The target is homoserine dehydrogenase from Nocardiaceae, and the sequence used here may represent a single domain of it. The site is a largely helical surface with hydrophobic side chains and a charged loop.

Target sequence: MEQSFRSPSLHASRFVILVAQFVDRRISADHFSAQFRELERSDSGYLDREISGIVRKLSVDVGAYRGDVNLLGVDYIDAEQLWRASGEAFRDLLTLQSQLLGREAG

Starting antibody Fv: VH: QVQLVQSGAEVKKPGASVKVSCKGSGYDFTLTYVHWVRQAPGQRLEWIGEIFPYAALTRYNQKFKGRVTLTVDISASTAYMELSSLRSEDTAVYYCARRILMERELDIWGQGTLVTVSS VL: DVVMTQSPLSLPVTPGEPASISCRSSQSLLDSFPGNGPNWYLQKPGQSPQLLIYGASNRASGVPDRFSGSGSGTDFTLKISRVEAEDVGVYYCMQILQDPTTFGQGTKVEIK

Predicted complex (target, then binder):
């Protein structure tokens, strides 16, 4: 079934939900990063172009995340840095979704 | 002026259901959680559950398993709590309260809705 | 469930005097969630609860500086440096760090 013109994709909603759980500190950075990569692997190009841009930007941070503090360096980030990047991505996703639904910021 | 305004008092018979509404204003309703808490006469506050309006993502206190349903109407900036199979011990004031995402406090509360369950 | 235990449950006070309310959690709140502790609420007679303190020690907007919170781990305290008549009501501590969210029994503060 082709996605309706005005509906956000089920796959995009899974990214938003996952990011929300992480920024709300309901799941660990390790759990978040693993689940994020799984959702990326299952993405077959169904994401809206603008949503895909936000997800790919966050994907860079997920790929740089390391849970072992002994591996931290110029090219790696820790859980708090990933959390801050994810918070920014979450706000961008919500702002974009609000614009697509025609809802004004309150 | 951020506020939560709830529906009015209800009187129900045992076995019935009740649906309480909670309308948010003065803020972006989709960026915050709505929590539901009740207080039976003379008792402590008791958490019922929460909903994140964007995805209708819910978490429930297992005490109410199978009897409570939380929903939202994003276009109306309104959350709803429905409690079914009412018993006399469900007589309480029911509150909604806001939690800003990434924060850990219920900063704004509704005025409360008295639900009385009596035969 | 995390049990929140308040003491005392009833606290008659004289206006102008200090008051102190204790809250103990059955599990450490710091280990469960970095940087957060219990919240404190005041429920004045006939009103809904209102936030006083969040994260153990941070005053909410508009809350007078006579209210302060402290503590860590499992032991927390709310203090009122000088009680005023408008401070009467029931004070609750609350944790929202582990499911289910839980409240203390409440401490009724009243003018004697």

Numbering is sequential along each chain. All structures and binding outcomes are computational predictions, and none comes from an experiment.

Round 1 tests heavy-chain T30L + A55M + light-chain N36S. T30 in CDR-H1 grazes target R103, A55 in CDR-H2 rests on target I17, and N36 in CDR-L1 has no stable contact. The verdict is improved predicted binding, and the variant becomes the working design. The pose shifts, placing L30 against target S98 and M55 against target S13. The larger hydrophobic side chains may bury more surface, though their contributions cannot be separated.

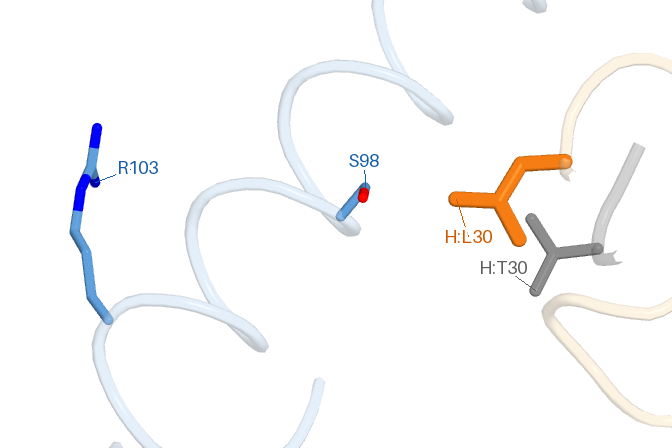
Heavy-chain T30L near target S98 and R103, with the old side chain gray, the new one orange and target residues blue. Dashes in these pictures mark polar contacts in a single prediction; the text follows the consensus of the predictions, so the two can differ.

Round 2 introduces heavy-chain Y33T + R59T + L101S. Y33 in CDR-H1 brushes target A20 and D24, R59 in CDR-H2 forms a salt bridge with target D24, and L101 in CDR-H3 contacts target F90. With these edits in place, the antibody is expected to bind worse, and they are dropped. No reliable pose emerges. Shortening all three side chains may cost both charge pairing and hydrophobic contact.

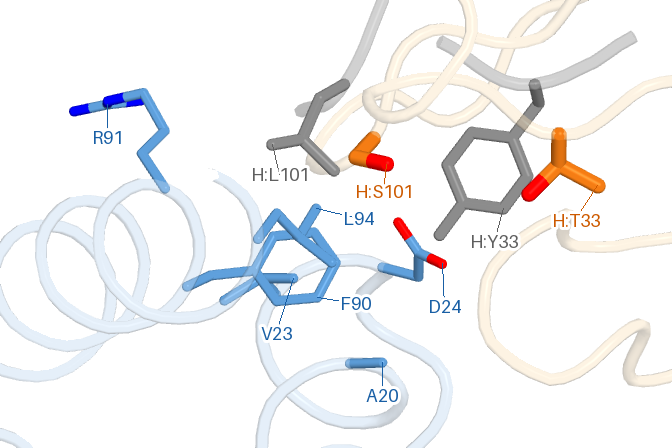
Heavy-chain L101S + Y33T with target A20, D24 and F90.

Round 3 combines heavy-chain Y54V + R59D + light-chain F33W. Y54 in CDR-H2 contacts target P8, L94 and L101 and hydrogen-bonds to Q97. R59 pairs with target D24, and F33 in CDR-L1 lies against target R25. Predicted affinity declines sharply, so the working design stands. The complex cannot be modelled with confidence, but an aspartate at heavy-chain 59 could repel target D24.

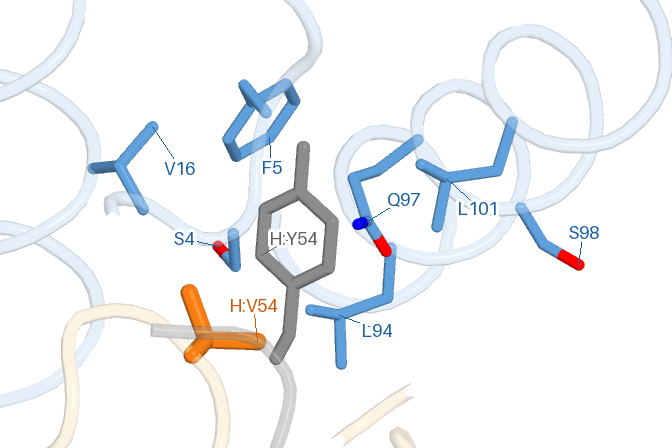
Heavy-chain Y54V with target L94, Q97 and L101.

Round 4 tests heavy-chain E50H + light-chain F33Y + P34N. E50 in CDR-H2 sits near the like-charged target D24, F33 contacts target R25, and P34 grazes target E80. The verdict is reduced predicted binding, and the edits are discarded. In a shifted pose, H50 hydrogen-bonds to target D24, and the new tyrosine to target D78 and the backbone of E80 and Q81. These bonds may not repay the losses, which include the salt bridge from heavy-chain R99 to target D24.

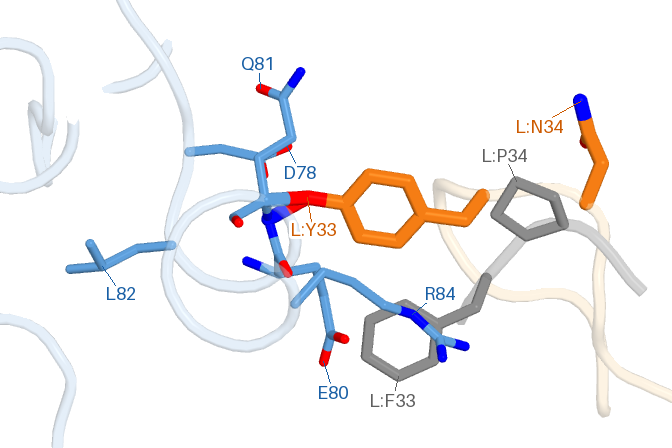
Light-chain F33Y + P34N with target D78, E80 and Q81, the old binder overlaid on the new pose.

Round 5 applies heavy-chain Y54L + L101F + light-chain F33N, replacing residues that touch the target around Q97, F90 and R25, respectively. The antibody is expected to bind worse, leaving the working design unchanged. L54 still meets target L94 and Q97 but loses the hydrogen bond, F101 contacts target F90 and R91, and N33 stays against target R25. These contacts do not single out a cause.

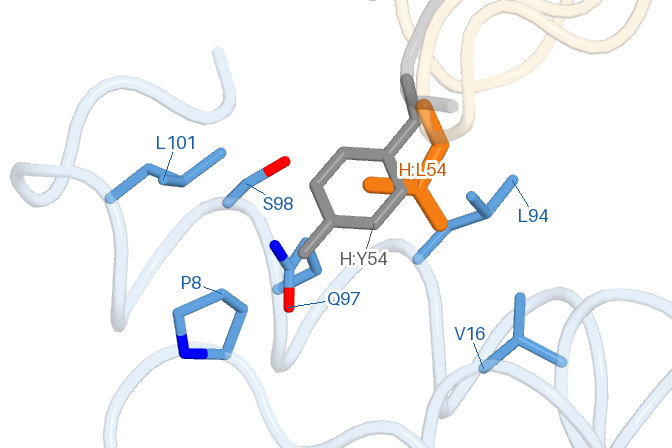
Heavy-chain Y54L with target P8, L94 and Q97.

Round 6 examines heavy-chain L30Y + Y33D + light-chain L97F. L30 rests on target S98, Y33 lightly touches target A20 and D24, and L97 in CDR-L3 brushes target R26. Computed affinity falls steeply, and the variant is set aside. Its placement is uncertain, though a new carboxylate near target D24 is a plausible liability.

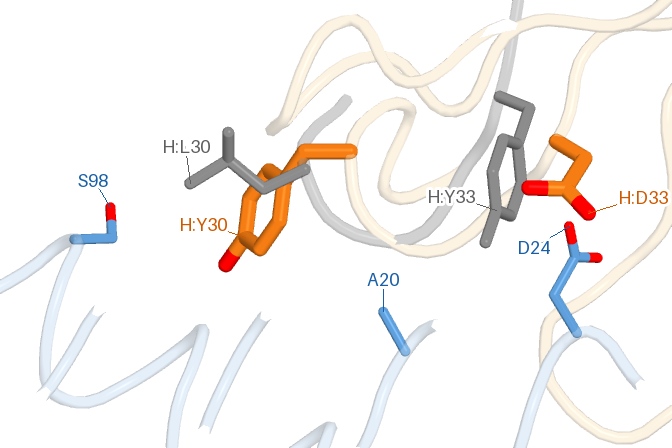
Heavy-chain L30Y + Y33D with target A20, D24 and S98.

Round 7 pairs heavy-chain Y54V + light-chain G35S. Y54 spans target P8, L94, Q97 and L101, while G35 in CDR-L1 has no consistent partner. The verdict is improved predicted binding, and both edits are carried forward. V54 contacts target L94, and S35 grazes target R25. Heavy-chain L101 gains contact with target V23, while light-chain F33 and P34 reach target F22 and W83, respectively. The pair may let neighboring loops settle more closely. The tyrosine's hydrogen bond appears dispensable, and the loss in round 3 probably involves the edits accompanying Y54V.

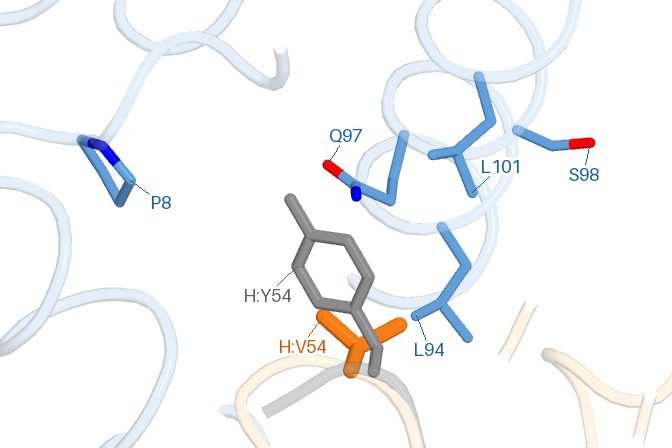
Heavy-chain Y54V with target P8, L94, Q97 and S98.

Round 8 tests heavy-chain E50K + light-chain F33E. E50 now forms a salt bridge with target R26, and F33 lies against target F22, R25 and W83. With this pair in place, the antibody is expected to bind far worse, and neither edit is kept. No dependable pose results. Lysine could repel target R26, while glutamate is a poor substitute for a ring among aromatic neighbors.

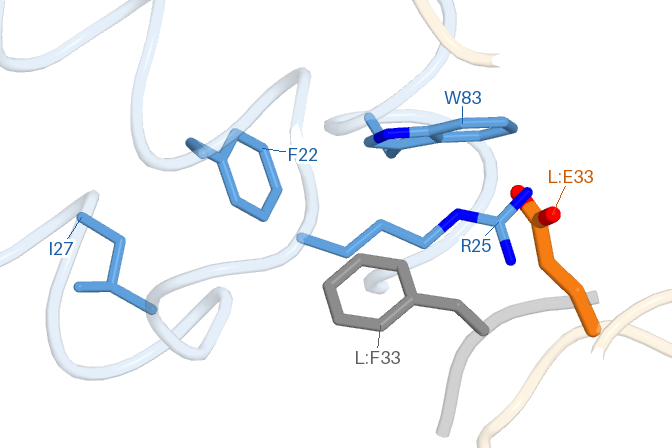
Light-chain F33E with target F22, R25 and W83, overlaid on the earlier pose.

Round 9 introduces heavy-chain E50L + R99K + light-chain F33V. E50 pairs with target R26, R99 in CDR-H3 pairs with target D24, and F33 covers target F22, R25 and W83. Predicted affinity declines greatly, and the working design stays. The binding geometry is unresolved. Leucine cannot form a salt bridge, lysine may not reproduce arginine's hydrogen bonding, and valine offers less surface, so any of the three could contribute.

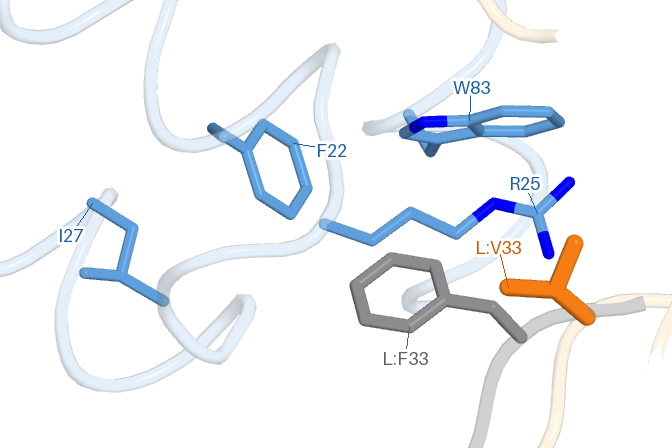
Light-chain F33V with target F22, R25 and W83, overlaid on the earlier pose.

Round 10 combines heavy-chain L30Y + light-chain P34W. L30 contacts target S98, while P34 rests on target W83 and shares a backbone hydrogen bond with target R25. The verdict is greatly reduced predicted binding, and the pair is dropped. With no trustworthy pose, crowding by the larger rings and loss of proline's loop constraint remain conjectures.

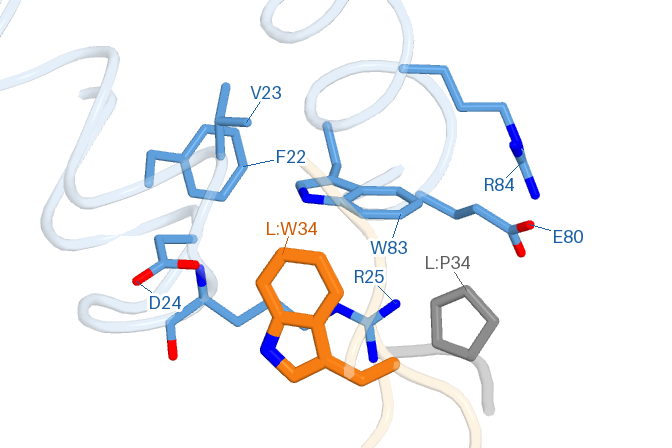
Light-chain P34W with target R25 and W83, overlaid on the earlier pose.

Round 11 applies light-chain F33N + P34I to the CDR-L1 segment touching target F22, R25 and W83. The antibody is expected to bind much worse, and the edits are discarded. It cannot be placed reliably. Because only these neighbors change, the phenylalanine and proline appear important as a pair, perhaps by holding a hydrophobic surface in position.

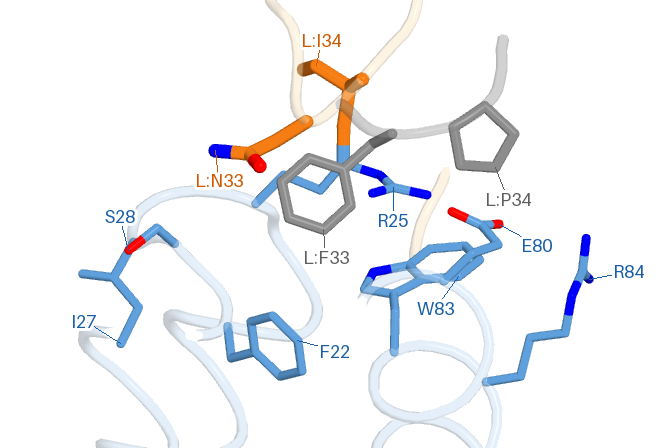
Light-chain F33N + P34I with target F22, R25 and W83.

Round 12 tests heavy-chain L30V + F52Y + L101K. L30 meets target S98, F52 in CDR-H2 covers target F90 and L94, and L101 contacts target V23 and F90. Modelled affinity drops sharply, so the working design is retained. No convincing pose is found. Burying a hydroxyl and a charge against this hydrophobic patch is probably costly.

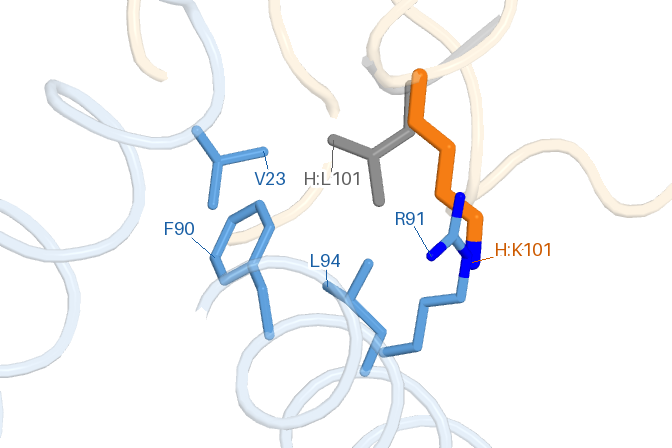
Heavy-chain L101K with target V23, F90 and R91, overlaid on the earlier pose.

Round 13 examines heavy-chain F52L + P53T + R104F. F52 contacts target F90 and L94, and P53 has no stable contact. R104 in CDR-H3 forms a salt bridge and a hydrogen bond with target D24 and lies near the positive R25 and R26. The verdict is greatly improved predicted binding, and all three edits enter the working design.

In a shifted pose, F104 lies against target D24, R25 and W83, L52 keeps its predecessor's partners, and T53 has none. Heavy-chain V54 gains target Q97 and S98, and heavy-chain M55 gains target L94, while heavy-chain E50 loses its salt bridge. Exchanging charge repulsion for aromatic packing is a plausible explanation, but the CDR-H2 edits may also matter.

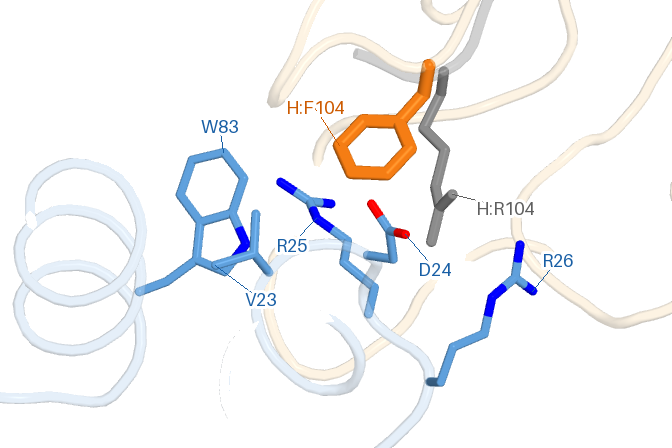
Heavy-chain R104F with target D24, R25, R26 and W83.

Round 14 introduces heavy-chain M55A + F104S + light-chain D99L. M55 contacts target V16, L94 and Q97, F104 covers target D24, R25 and W83, and D99 in CDR-L3 forms a salt bridge with target R26. With these edits, the antibody is expected to bind worse, and none is kept. A55 only skims the same partners, S104 makes no lasting contact, and L99 touches target R26 without pairing its charge. Lost packing and the missing salt bridge probably share responsibility.

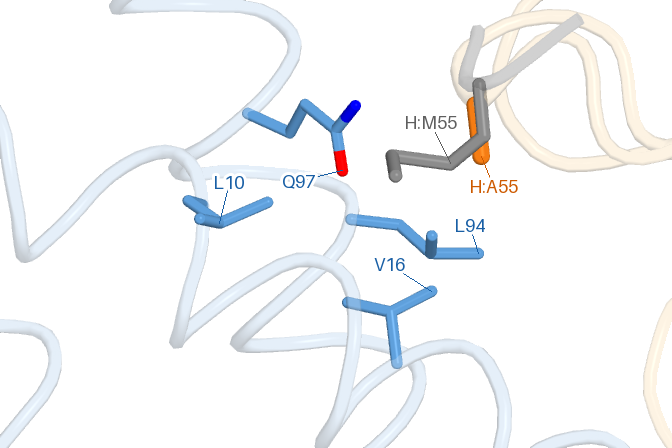
Heavy-chain M55A with target V16, L94 and Q97.

Round 15 combines heavy-chain Y33N + R99S + light-chain S36N. Y33 hydrogen-bonds to target D24, R99 forms a salt bridge with it, and S36 brushes target R25. Predicted affinity declines steeply, and the working design stands. The antibody adopts a different pose, in which N33 hydrogen-bonds to target D24 but S99 and N36 lack stable contacts. A neutral hydrogen bond alone may be insufficient to anchor this aspartate.

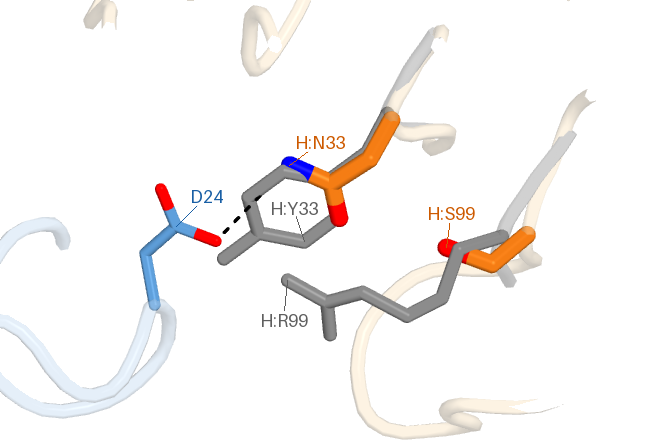
Heavy-chain Y33N + R99S with target D24, the old binder overlaid on the new pose.

Round 16 tests heavy-chain Y33K + M102W. Y33 hydrogen-bonds to target D24, and M102 in CDR-H3 fits against target V23, W83 and G87. The verdict is greatly reduced predicted binding, and the pair is dropped. K33 gains a salt bridge with target D24, but the pose shifts, W102 lies against target R91, and heavy-chain L52 loses target F90 and L94. Tryptophan may be too bulky for the methionine's site, although the lysine could also drive the shift.

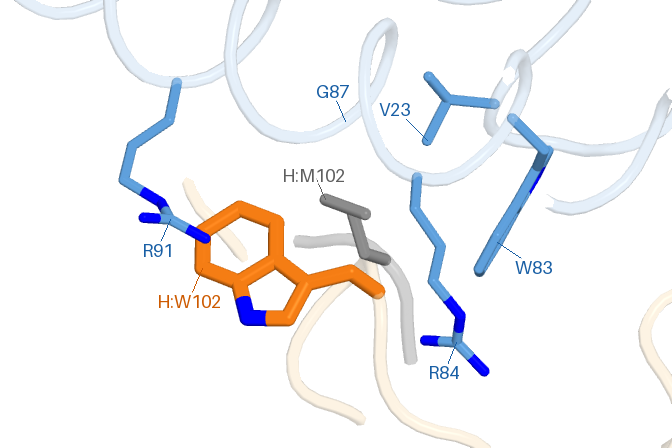
Heavy-chain M102W with target V23, W83, G87 and R91.

The best design overall comes from round 13 and is predicted to bind far better than the start, with a confidently modelled interface. It carries heavy-chain T30L + F52L + P53T + Y54V + A55M + R104F and light-chain G35S + N36S.

Final sequence: VH: QVQLVQSGAEVKKPGASVKVSCKGSGYDFLLTYVHWVRQAPGQRLEWIGEILTVMALTRYNQKFKGRVTLTVDISASTAYMELSSLRSEDTAVYYCARRILMEFELDIWGQGTLVTVSS VL: DVVMTQSPLSLPVTPGEPASISCRSSQSLLDSFPSSGPNWYLQKPGQSPQLLIYGASNRASGVPDRFSGSGSGTDFTLKISRVEAEDVGVYYCMQILQDPTTFGQGTKVEIK

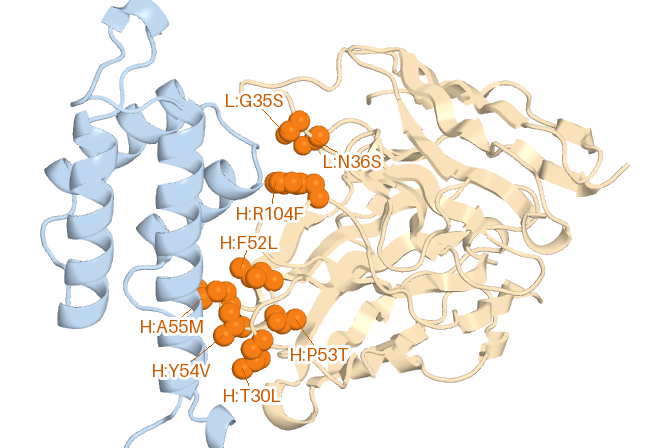
The final complex, with the target pale blue, the binder pale orange and side chains differing from the start as orange spheres.

Because edits are tested in groups, preferences at individual positions are inferences. On the helical surface around target F90, L94 and S98, the predictions favor nonaromatic hydrophobic side chains: heavy-chain L30, L31, L52, V54, M55 and L101. Around target W83 and R25, they favor the flexible heavy-chain M102 and phenylalanines at heavy-chain 104 and light-chain 33, with light-chain P34 retained. They also favor specific polar partners, namely heavy-chain R99 and Y33 for target D24, and light-chain D99 for target R26, supported by backbone hydrogen bonds involving light-chain I96 and L97.

The predictions disfavor variants that put charges on the hydrophobic patches, place large rings at heavy-chain 30 or 102, or replace heavy-chain Y33, E50 or R99 or light-chain F33. An added hydrogen bond or salt bridge is not expected to help when it comes at the expense of established packing.